User: What chemical problem does this site pose for a nanobody?

Model: The target, a bAvd-like domain-containing protein from Desulfobacterales, presents a mostly helical surface where hydrophobic side chains lie among charged and polar ones. A binder must cover the greasy parts without burying polar groups unpartnered. The structures and outcomes here are all computed, with nothing measured.

User: The target sequence is: MAKYEHLPIYKKAFELNVYFETIVRGFSRYHKYSLGTELRTSARDAVQLIIRANNTRDKNPILLELREHLEKIKLTIRLCKEVKAFNNFNSFQVAFNLVSDISRQNEGWLKSLRLKKQ

The starting nanobody is: QVQLVETGGGLVQAGGSLRLSCATSGFLSDIFFAGWYRQAPGKERELVASIFRSGVTNYADSVKGRFTISRDNAKNTISLEMNSLKPDDTAVYYCNILSYSSGDKFNWGQGTQVTVSS

A model of the two together, with the target as the first chain:
Amino acid sequence: MAKYEHLPIYKKAFELNVYFETIVRGFSRYHKYSLGTELRTSARDAVQLIIRANNTRDKNPILLELREHLEKIKLTIRLCKEVKAFNNFNSFQVAFNLVSDISRQNEGWLKSLRLKKQ
Amino acid sequence: QVQLVETGGGLVQAGGSLRLSCATSGFLSDIFFAGWYRQAPGKERELVASIFRSGVTNYADSVKGRFTISRDNAKNTISLEMNSLKPDDTAVYYCNILSYSSGDKFNWGQGTQVTVSS
Repeated sequence: MAKYEHLPIYKKAFELNVYFETIVRGFSRYHKYSLGTELRTSARDAVQLIIRANNTRDKNPILLELREHLEKIKLTIRLCKEVKAFNNFNSFQVAFNLVSDISRQNEGWLKSLRLKKQ
Repeated sequence: QVQLVETGGGLVQAGGSLRLSCATSGFLSDIFFAGWYRQAPGKERELVASIFRSGVTNYADSVKGRFTISRDNAKNTISLEMNSLKPDDTAVYYCNILSYSSGDKFNWGQGTQVTVSS
């Protein structure tokens, strides 16, 4: 098991990937290859940013990039709700709560880095 | 179709505990996500706790540290242990799942009423 696989933020981001792979299968054809692809791709990118941060000494710039990326994912999730790409409100709530939890963990990681520099 | 039956609700005084159970009909290996939701009168249904097949869990801020979701593969059940209950926890509680074969296409059950008196 790779070292980053023990990180709580990695575990949640990986579950977000599994979640999007699963629910996007149920998207209509119109949304599957547009908003659906965006959800899947952006979840992949989030995991890659976490792996990169784990493997890099100066983590701040990467975690700040992840912060902006997670806000973009939240926007895409809200768009999926508005255009009814999600089949029910359950799909929106699960997605948004999971990304929000990842965001909280990213902020905790950023805070821990500032405290260590003190 | 997978049948979802919620049990374990009731009337309890503030500070008390309840354990909710969600029985599923033989789909455990196909279930990659399970969640407990609640809906108070006049409010939207909200996700309060979730668990992925990997064992990764997520909680709403309002219940963190008080609620614990678990899954028993042998019994095909998803449980919610609720401690330090508050009047604000009063709601009908529902379970729902996402499966690899059926995605998010499960009907809600009737739920189980939890009432917390002050």

Numbering runs sequentially along each chain, without an antibody scheme. Each candidate is made from the template, the best design so far, and compared with it.

Binder F32, in CDR1, packs against target V18, Y19 and T22. Does the F32->W candidate hold on as well?

Model: No, it is predicted to hold less well. The complex has no reliable pose, so new contacts are unknown. The larger indole may crowd this stretch of helix.

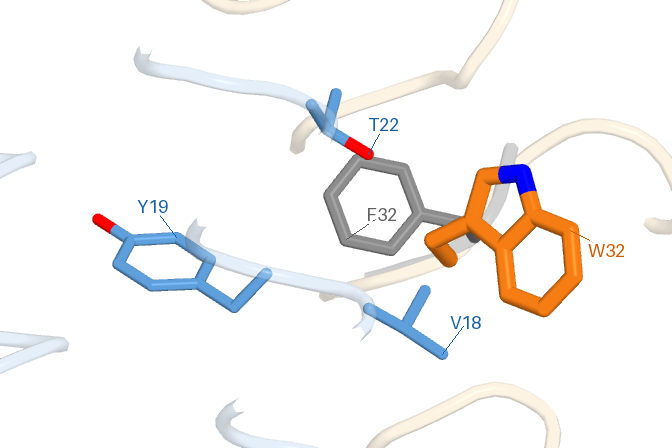
F32->W beside target V18, Y19 and T22, with the old side chain gray, the new one orange and target residues blue. These views use one predicted model apiece and draw its polar contacts as dashes; the text goes by what most predictions agree on, which may be fewer bonds.

User: In CDR3, binder N96 grazes target N90, and the backbone of Y100 hydrogen-bonds to target R25. Is binding preserved with N96->R and Y100->L?

Model: No, predicted binding is reduced, and the placement is uncertain. A long cation may fit poorly at 96, or the ring at 100 may be missed; the pair cannot separate these possibilities.

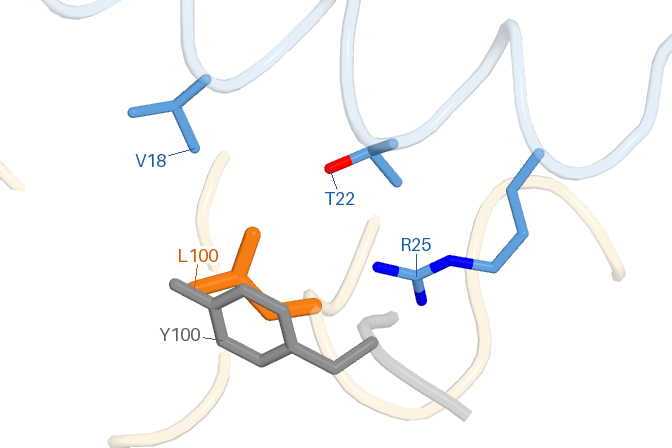
Y100->L with target V18, T22 and R25.

User: Binder N58, in CDR2, hydrogen-bonds to target K12, while D104, in CDR3, packs against and hydrogen-bonds to target N87. Assume N58->D and D104->G. Is binding predicted to drop?

Model: Yes, it is predicted to drop, with no dependable pose. Aspartate might suit a lysine, but target D101 is also nearby and could repel it. Glycine, meanwhile, removes the side chain facing N87. Either could be responsible.

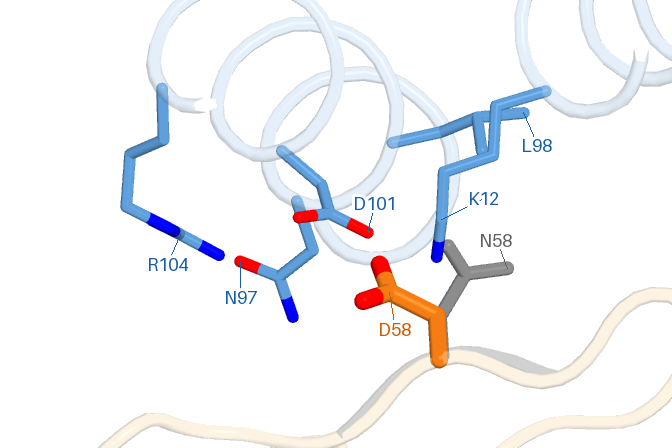
N58->D laid onto the earlier pose, with target K12, N97, L98, D101 and R104.

User: Binder F52, in CDR2, rests on target E15 and L98. Does F52->Y bind more tightly or more loosely?

Model: More loosely, in the prediction, and no clear arrangement emerges. Tyrosine adds only a hydroxyl, which may lack room or a hydrogen-bond partner here.

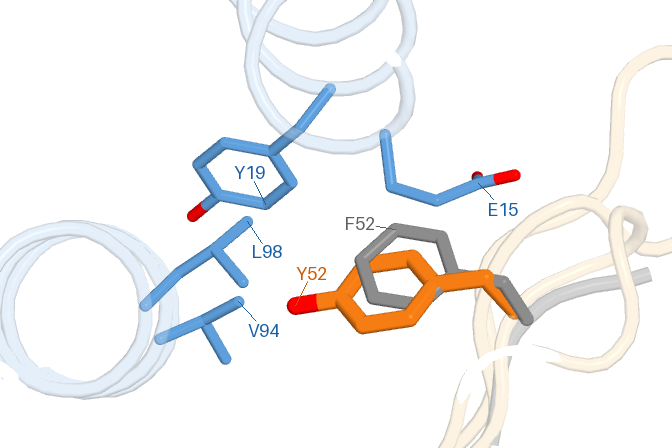
F52->Y laid onto the earlier pose, with target E15, Y19, V94 and L98.

User: Take that same ring, plus binder S99 in CDR3, which brushes target T22. Does a candidate with F52->K and S99->T hold on as well?

Model: No, its predicted hold is weaker and its pose unresolved. Lysine could in principle pair with target E15, but probably cannot replace the ring's packing. The effect of S99->T is not isolated.

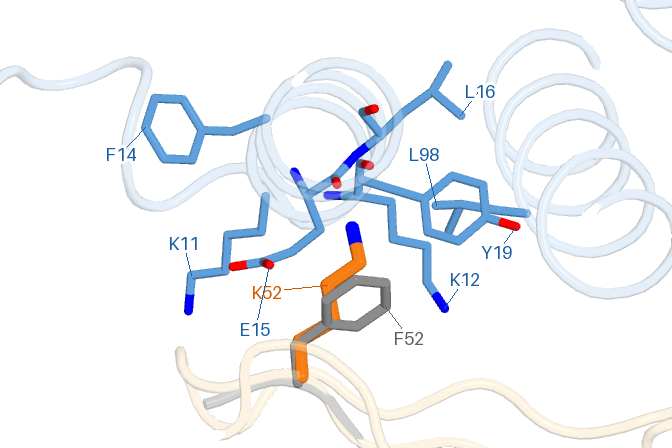
F52->K laid onto the earlier pose, with target residues including E15, Y19 and L98.

User: Is binding preserved with N58->M, which replaces the amide that hydrogen-bonds to target K12?

Model: Preserved and greatly improved, the prediction says. Binder M58 gives up that bond and packs against target N97 and L98. A flexible nonpolar chain covering this patch seems worth more than a hydrogen bond that water can also supply. This candidate becomes the template.

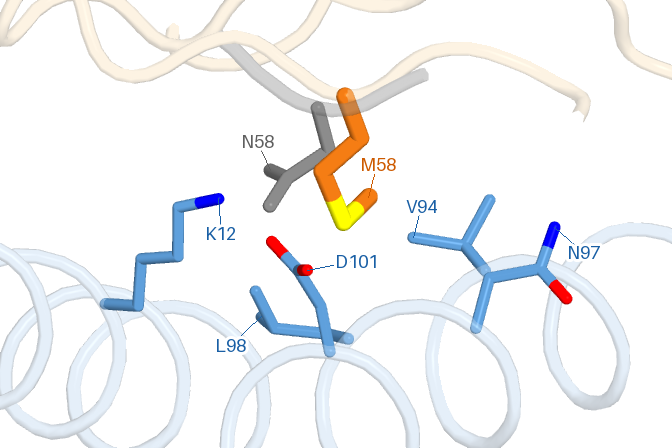
N58->M with target K12, V94, N97, L98 and D101.

User: Binder Y100 reaches target R25 through its backbone. Assume Y100->I alone. Is binding predicted to drop?

Model: Yes, it is expected to drop. I100 only skims R25 and the hydrogen bond disappears, though the backbone of binder L47 gains one to target Q93. A beta-branched residue may shift the loop, so a side chain can matter even where the backbone makes the contact.

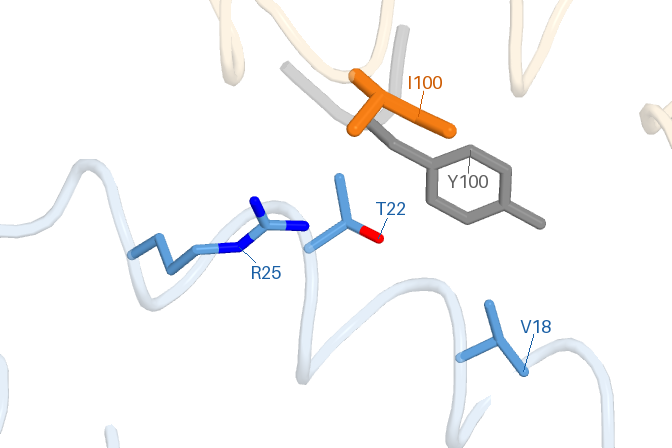
Y100->I with target V18, T22 and R25.

User: Binder F33, in CDR1, packs on target V94. Binder D104 now packs on target I23 and N87 and hydrogen-bonds to N87, N88 and S91. Do F33->L and D104->R make binding tighter or looser?

Model: Looser, as modelled. L33 keeps V94 and adds target Y19, but the new arginine makes no lasting contact. Salt bridges appear elsewhere, from binder D61 to target R104 and binder K64 to target D101, without making up the difference. Losing the aspartate's network is the likelier cause, though the edits come together.

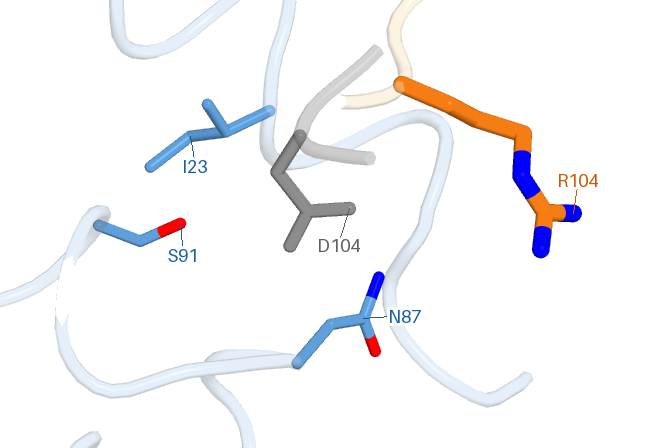
D104->R with target I23, N87 and S91.

User: Binder F106, in CDR3, packs on target N90. Does the F106->W candidate hold on as well?

Model: Yes, about as well by prediction. W106 packs on target N90, S91 and V94 and hydrogen-bonds to N88 and S91, while binder D104 loses its bond to S91. The indole may partly be trading one contact for another. The template stays.

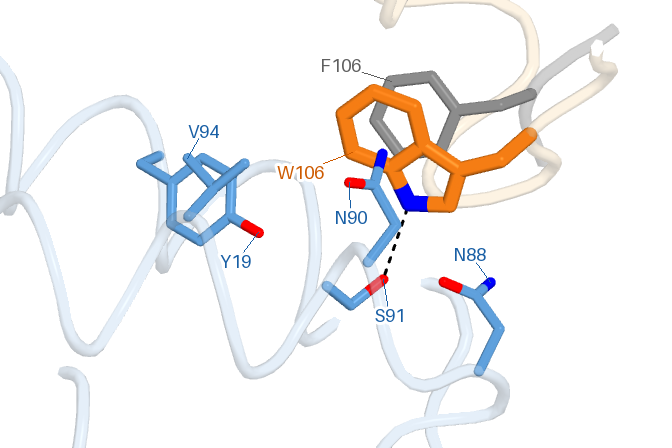
F106->W with target Y19, N88, N90, S91 and V94.

User: Binder F52 lies against target E15 in this template. Is binding preserved with F52->I?

Model: No, predicted binding is sharply reduced, and the nanobody cannot be placed with confidence. Isoleucine is hydrophobic too, so the flat shape and reach of the ring probably matter.

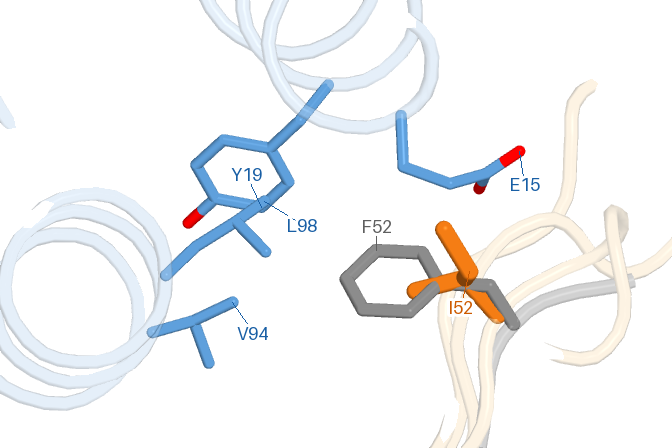
F52->I laid onto the earlier pose, with target E15, Y19, V94 and L98.

User: Binder S101, in CDR3, makes glancing contact with target R25, and F106 sits on target N90. Assume S101->N with F106->W. Is binding predicted to drop?

Model: No, it is predicted to rise. N101 packs on R25 and hydrogen-bonds to it through its backbone. W106 makes the contacts it made alone, plus packing on target Y19, and binder D104 again loses its S91 bond. Since tryptophan alone is neutral, asparagine appears to supply the gain, either by itself or in cooperation with it. Both edits enter the template.

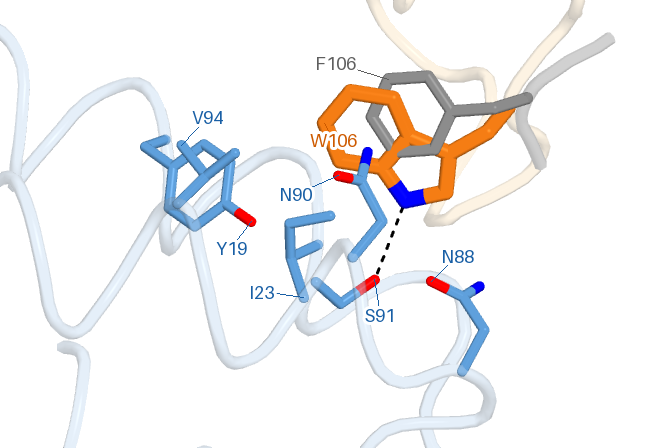
F106->W with target Y19, I23, N88, N90, S91 and V94.

User: Binder F33 packs on target V94, and Y100 now just grazes target V18. Is binding tighter or looser with F33->Y and Y100->F?

Model: Neither; it is predicted to be about the same. Y33 keeps V94, and F100 lightly touches target V18 and T22. Both positions remain aromatic and their hydroxyls seem to matter little, although opposing effects could cancel. Neither edit is kept.

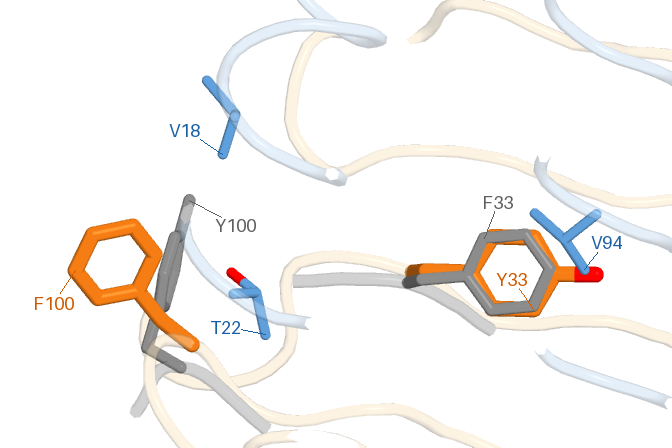
F33->Y and Y100->F with target V18, T22 and V94.

User: With F52->R replacing the ring that covers target E15 and L98, does the candidate hold on as well?

Model: No, it is predicted to hold far less well, with no trustworthy pose. As with lysine, the nearby glutamate does not rescue a cation. The position seems to need a nonpolar ring more than a complementary charge.

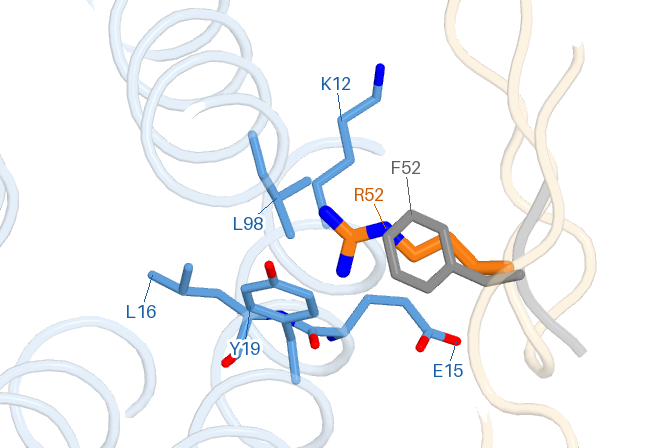
F52->R laid onto the earlier pose, with target K12, E15, L16, Y19 and L98.

User: Binder N96 now hydrogen-bonds to target N90, and N101 has its packing and backbone bond with target R25. Is binding preserved with N96->D and N101->L?

Model: No, computed binding falls steeply. D96 keeps the N90 bond, but L101 scarcely reaches R25. Binder V56 loses target K11 and W106 loses target Y19, while binder L47 gains contact with target Q93. A loosened grip on R25 or a partly buried charge at 96 could each explain the fall.

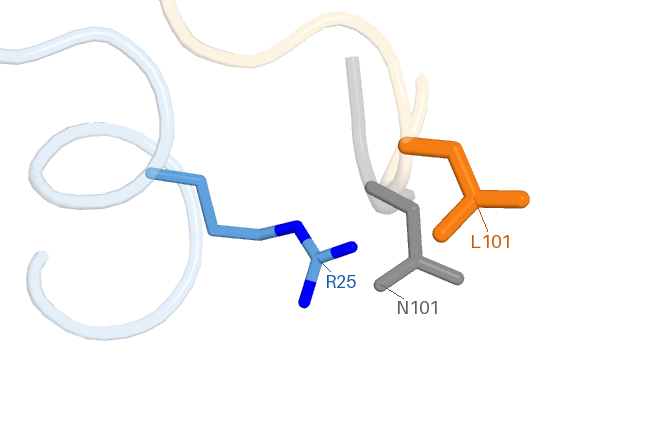
N101->L with target R25.

User: Binder F32 currently packs on target V18 and Y19. Assume F32->L. Is binding predicted to drop?

Model: No, it is predicted to rise. L32 packs on target Y19 and T22. Binder F52 gains target Y19, M58 gains target N97, and W106 packs on target N88, although hydrogen bonds to N88 and binder W108's packing on target N90 are lost. A smaller side chain may let the surfaces settle together, which fits tryptophan faring worse here. This becomes the template.

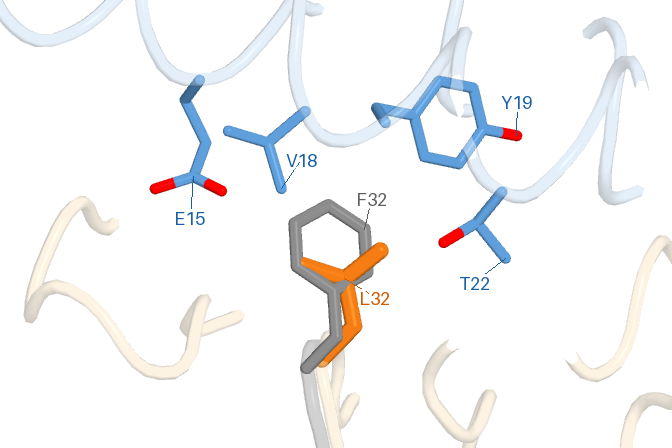
F32->L with target E15, V18, Y19 and T22.

User: Binder N96 still hydrogen-bonds to target N90. Does N96->F bind more tightly or more loosely?

Model: More loosely, according to the prediction. F96 finds no stable partner. Binder L32 loses target Y19, and binder G103 loses its backbone bond to target T22, despite new contacts at target Q93 and K12. The ring cannot replace the amide's hydrogen bond, and its bulk may displace the neighboring loops.

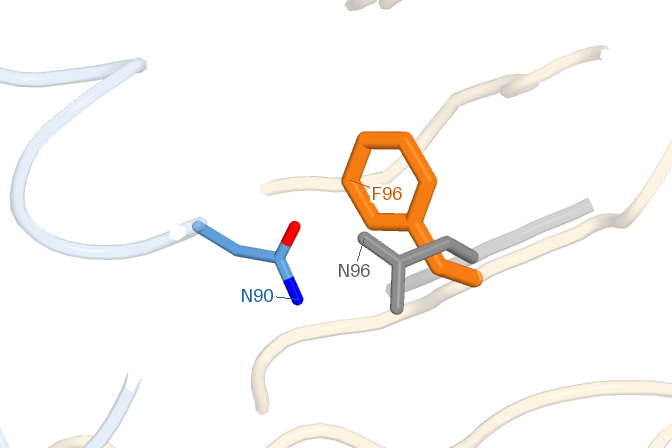
N96->F with target N90.

User: Binder L98, in CDR3, packs on target Y19, T22 and I23. Does the L98->K candidate hold on as well?

Model: No, its modelled hold is weaker. K98 only brushes I23. Binder Y37 loses target N90, and F52 trades target Y19 for V94. This largely nonpolar patch probably offers lysine's charge nothing in return for shedding water.

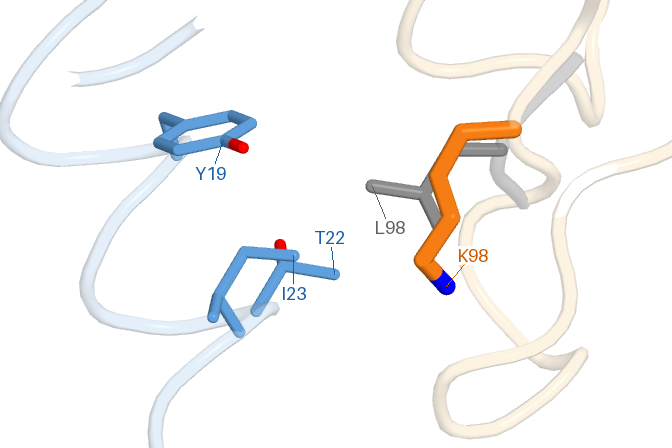
L98->K with target Y19, T22 and I23.

User: Binder R53, in CDR2, has no persistent contact with the target. Is binding preserved with R53->S?

Model: Yes, predicted binding is essentially preserved. Serine makes no steady contact either, so this position probably contributes little. The template is unchanged.

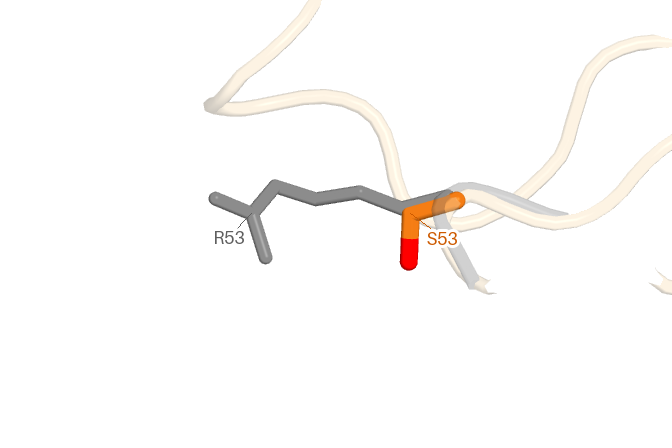
R53->S, with no target residue close enough to be drawn.

User: Which design is best overall?

Model: The template carrying F32->L, N58->M, S101->N and F106->W. It is predicted to bind far better than the start, and its modelled interface is confident.

Its sequence is: QVQLVETGGGLVQAGGSLRLSCATSGFLSDILFAGWYRQAPGKERELVASIFRSGVTMYADSVKGRFTISRDNAKNTISLEMNSLKPDDTAVYYCNILSYNSGDKWNWGQGTQVTVSS

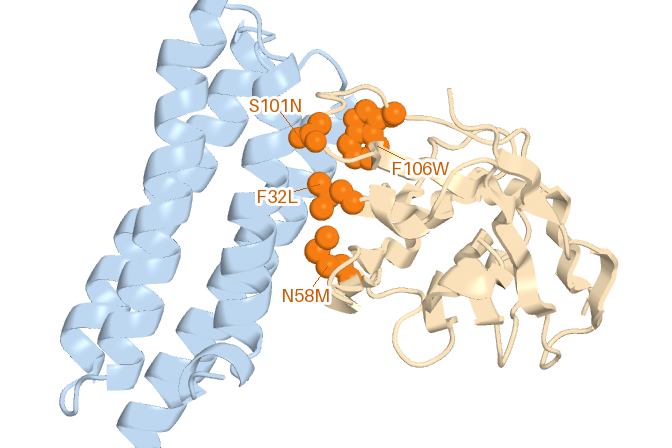
The whole final complex, with the target pale blue, the binder pale orange and side chains that differ from the start as orange spheres.

User: What does this target want from a binder?

Model: The predictions favor well-fitted nonpolar side chains over the helices. That means leucines at binder 32 and 98 around target Y19 and T22, phenylalanine at 52 across target E15, Y19 and L98, and methionine at 58 against target N97, L98 and D101. An aromatic residue at 33 covers target V94, and another suits 100.

They also favor short polar residues around that core: binder N96 for target N90, D104 for target N87, and N101 for target R25, the last adopted together with W106, which spans target Y19 and the stretch from N88 to V94. Binder Y37 and S54 add hydrogen bonds to target N90 and E15, though neither is varied.

They disfavor extra bulk at binder 32, a large ring at 96, isoleucine at 100, a positive charge at 98, and every replacement tried at 52. Removing the aspartate at 104 also looks costly, though that evidence comes only from paired edits.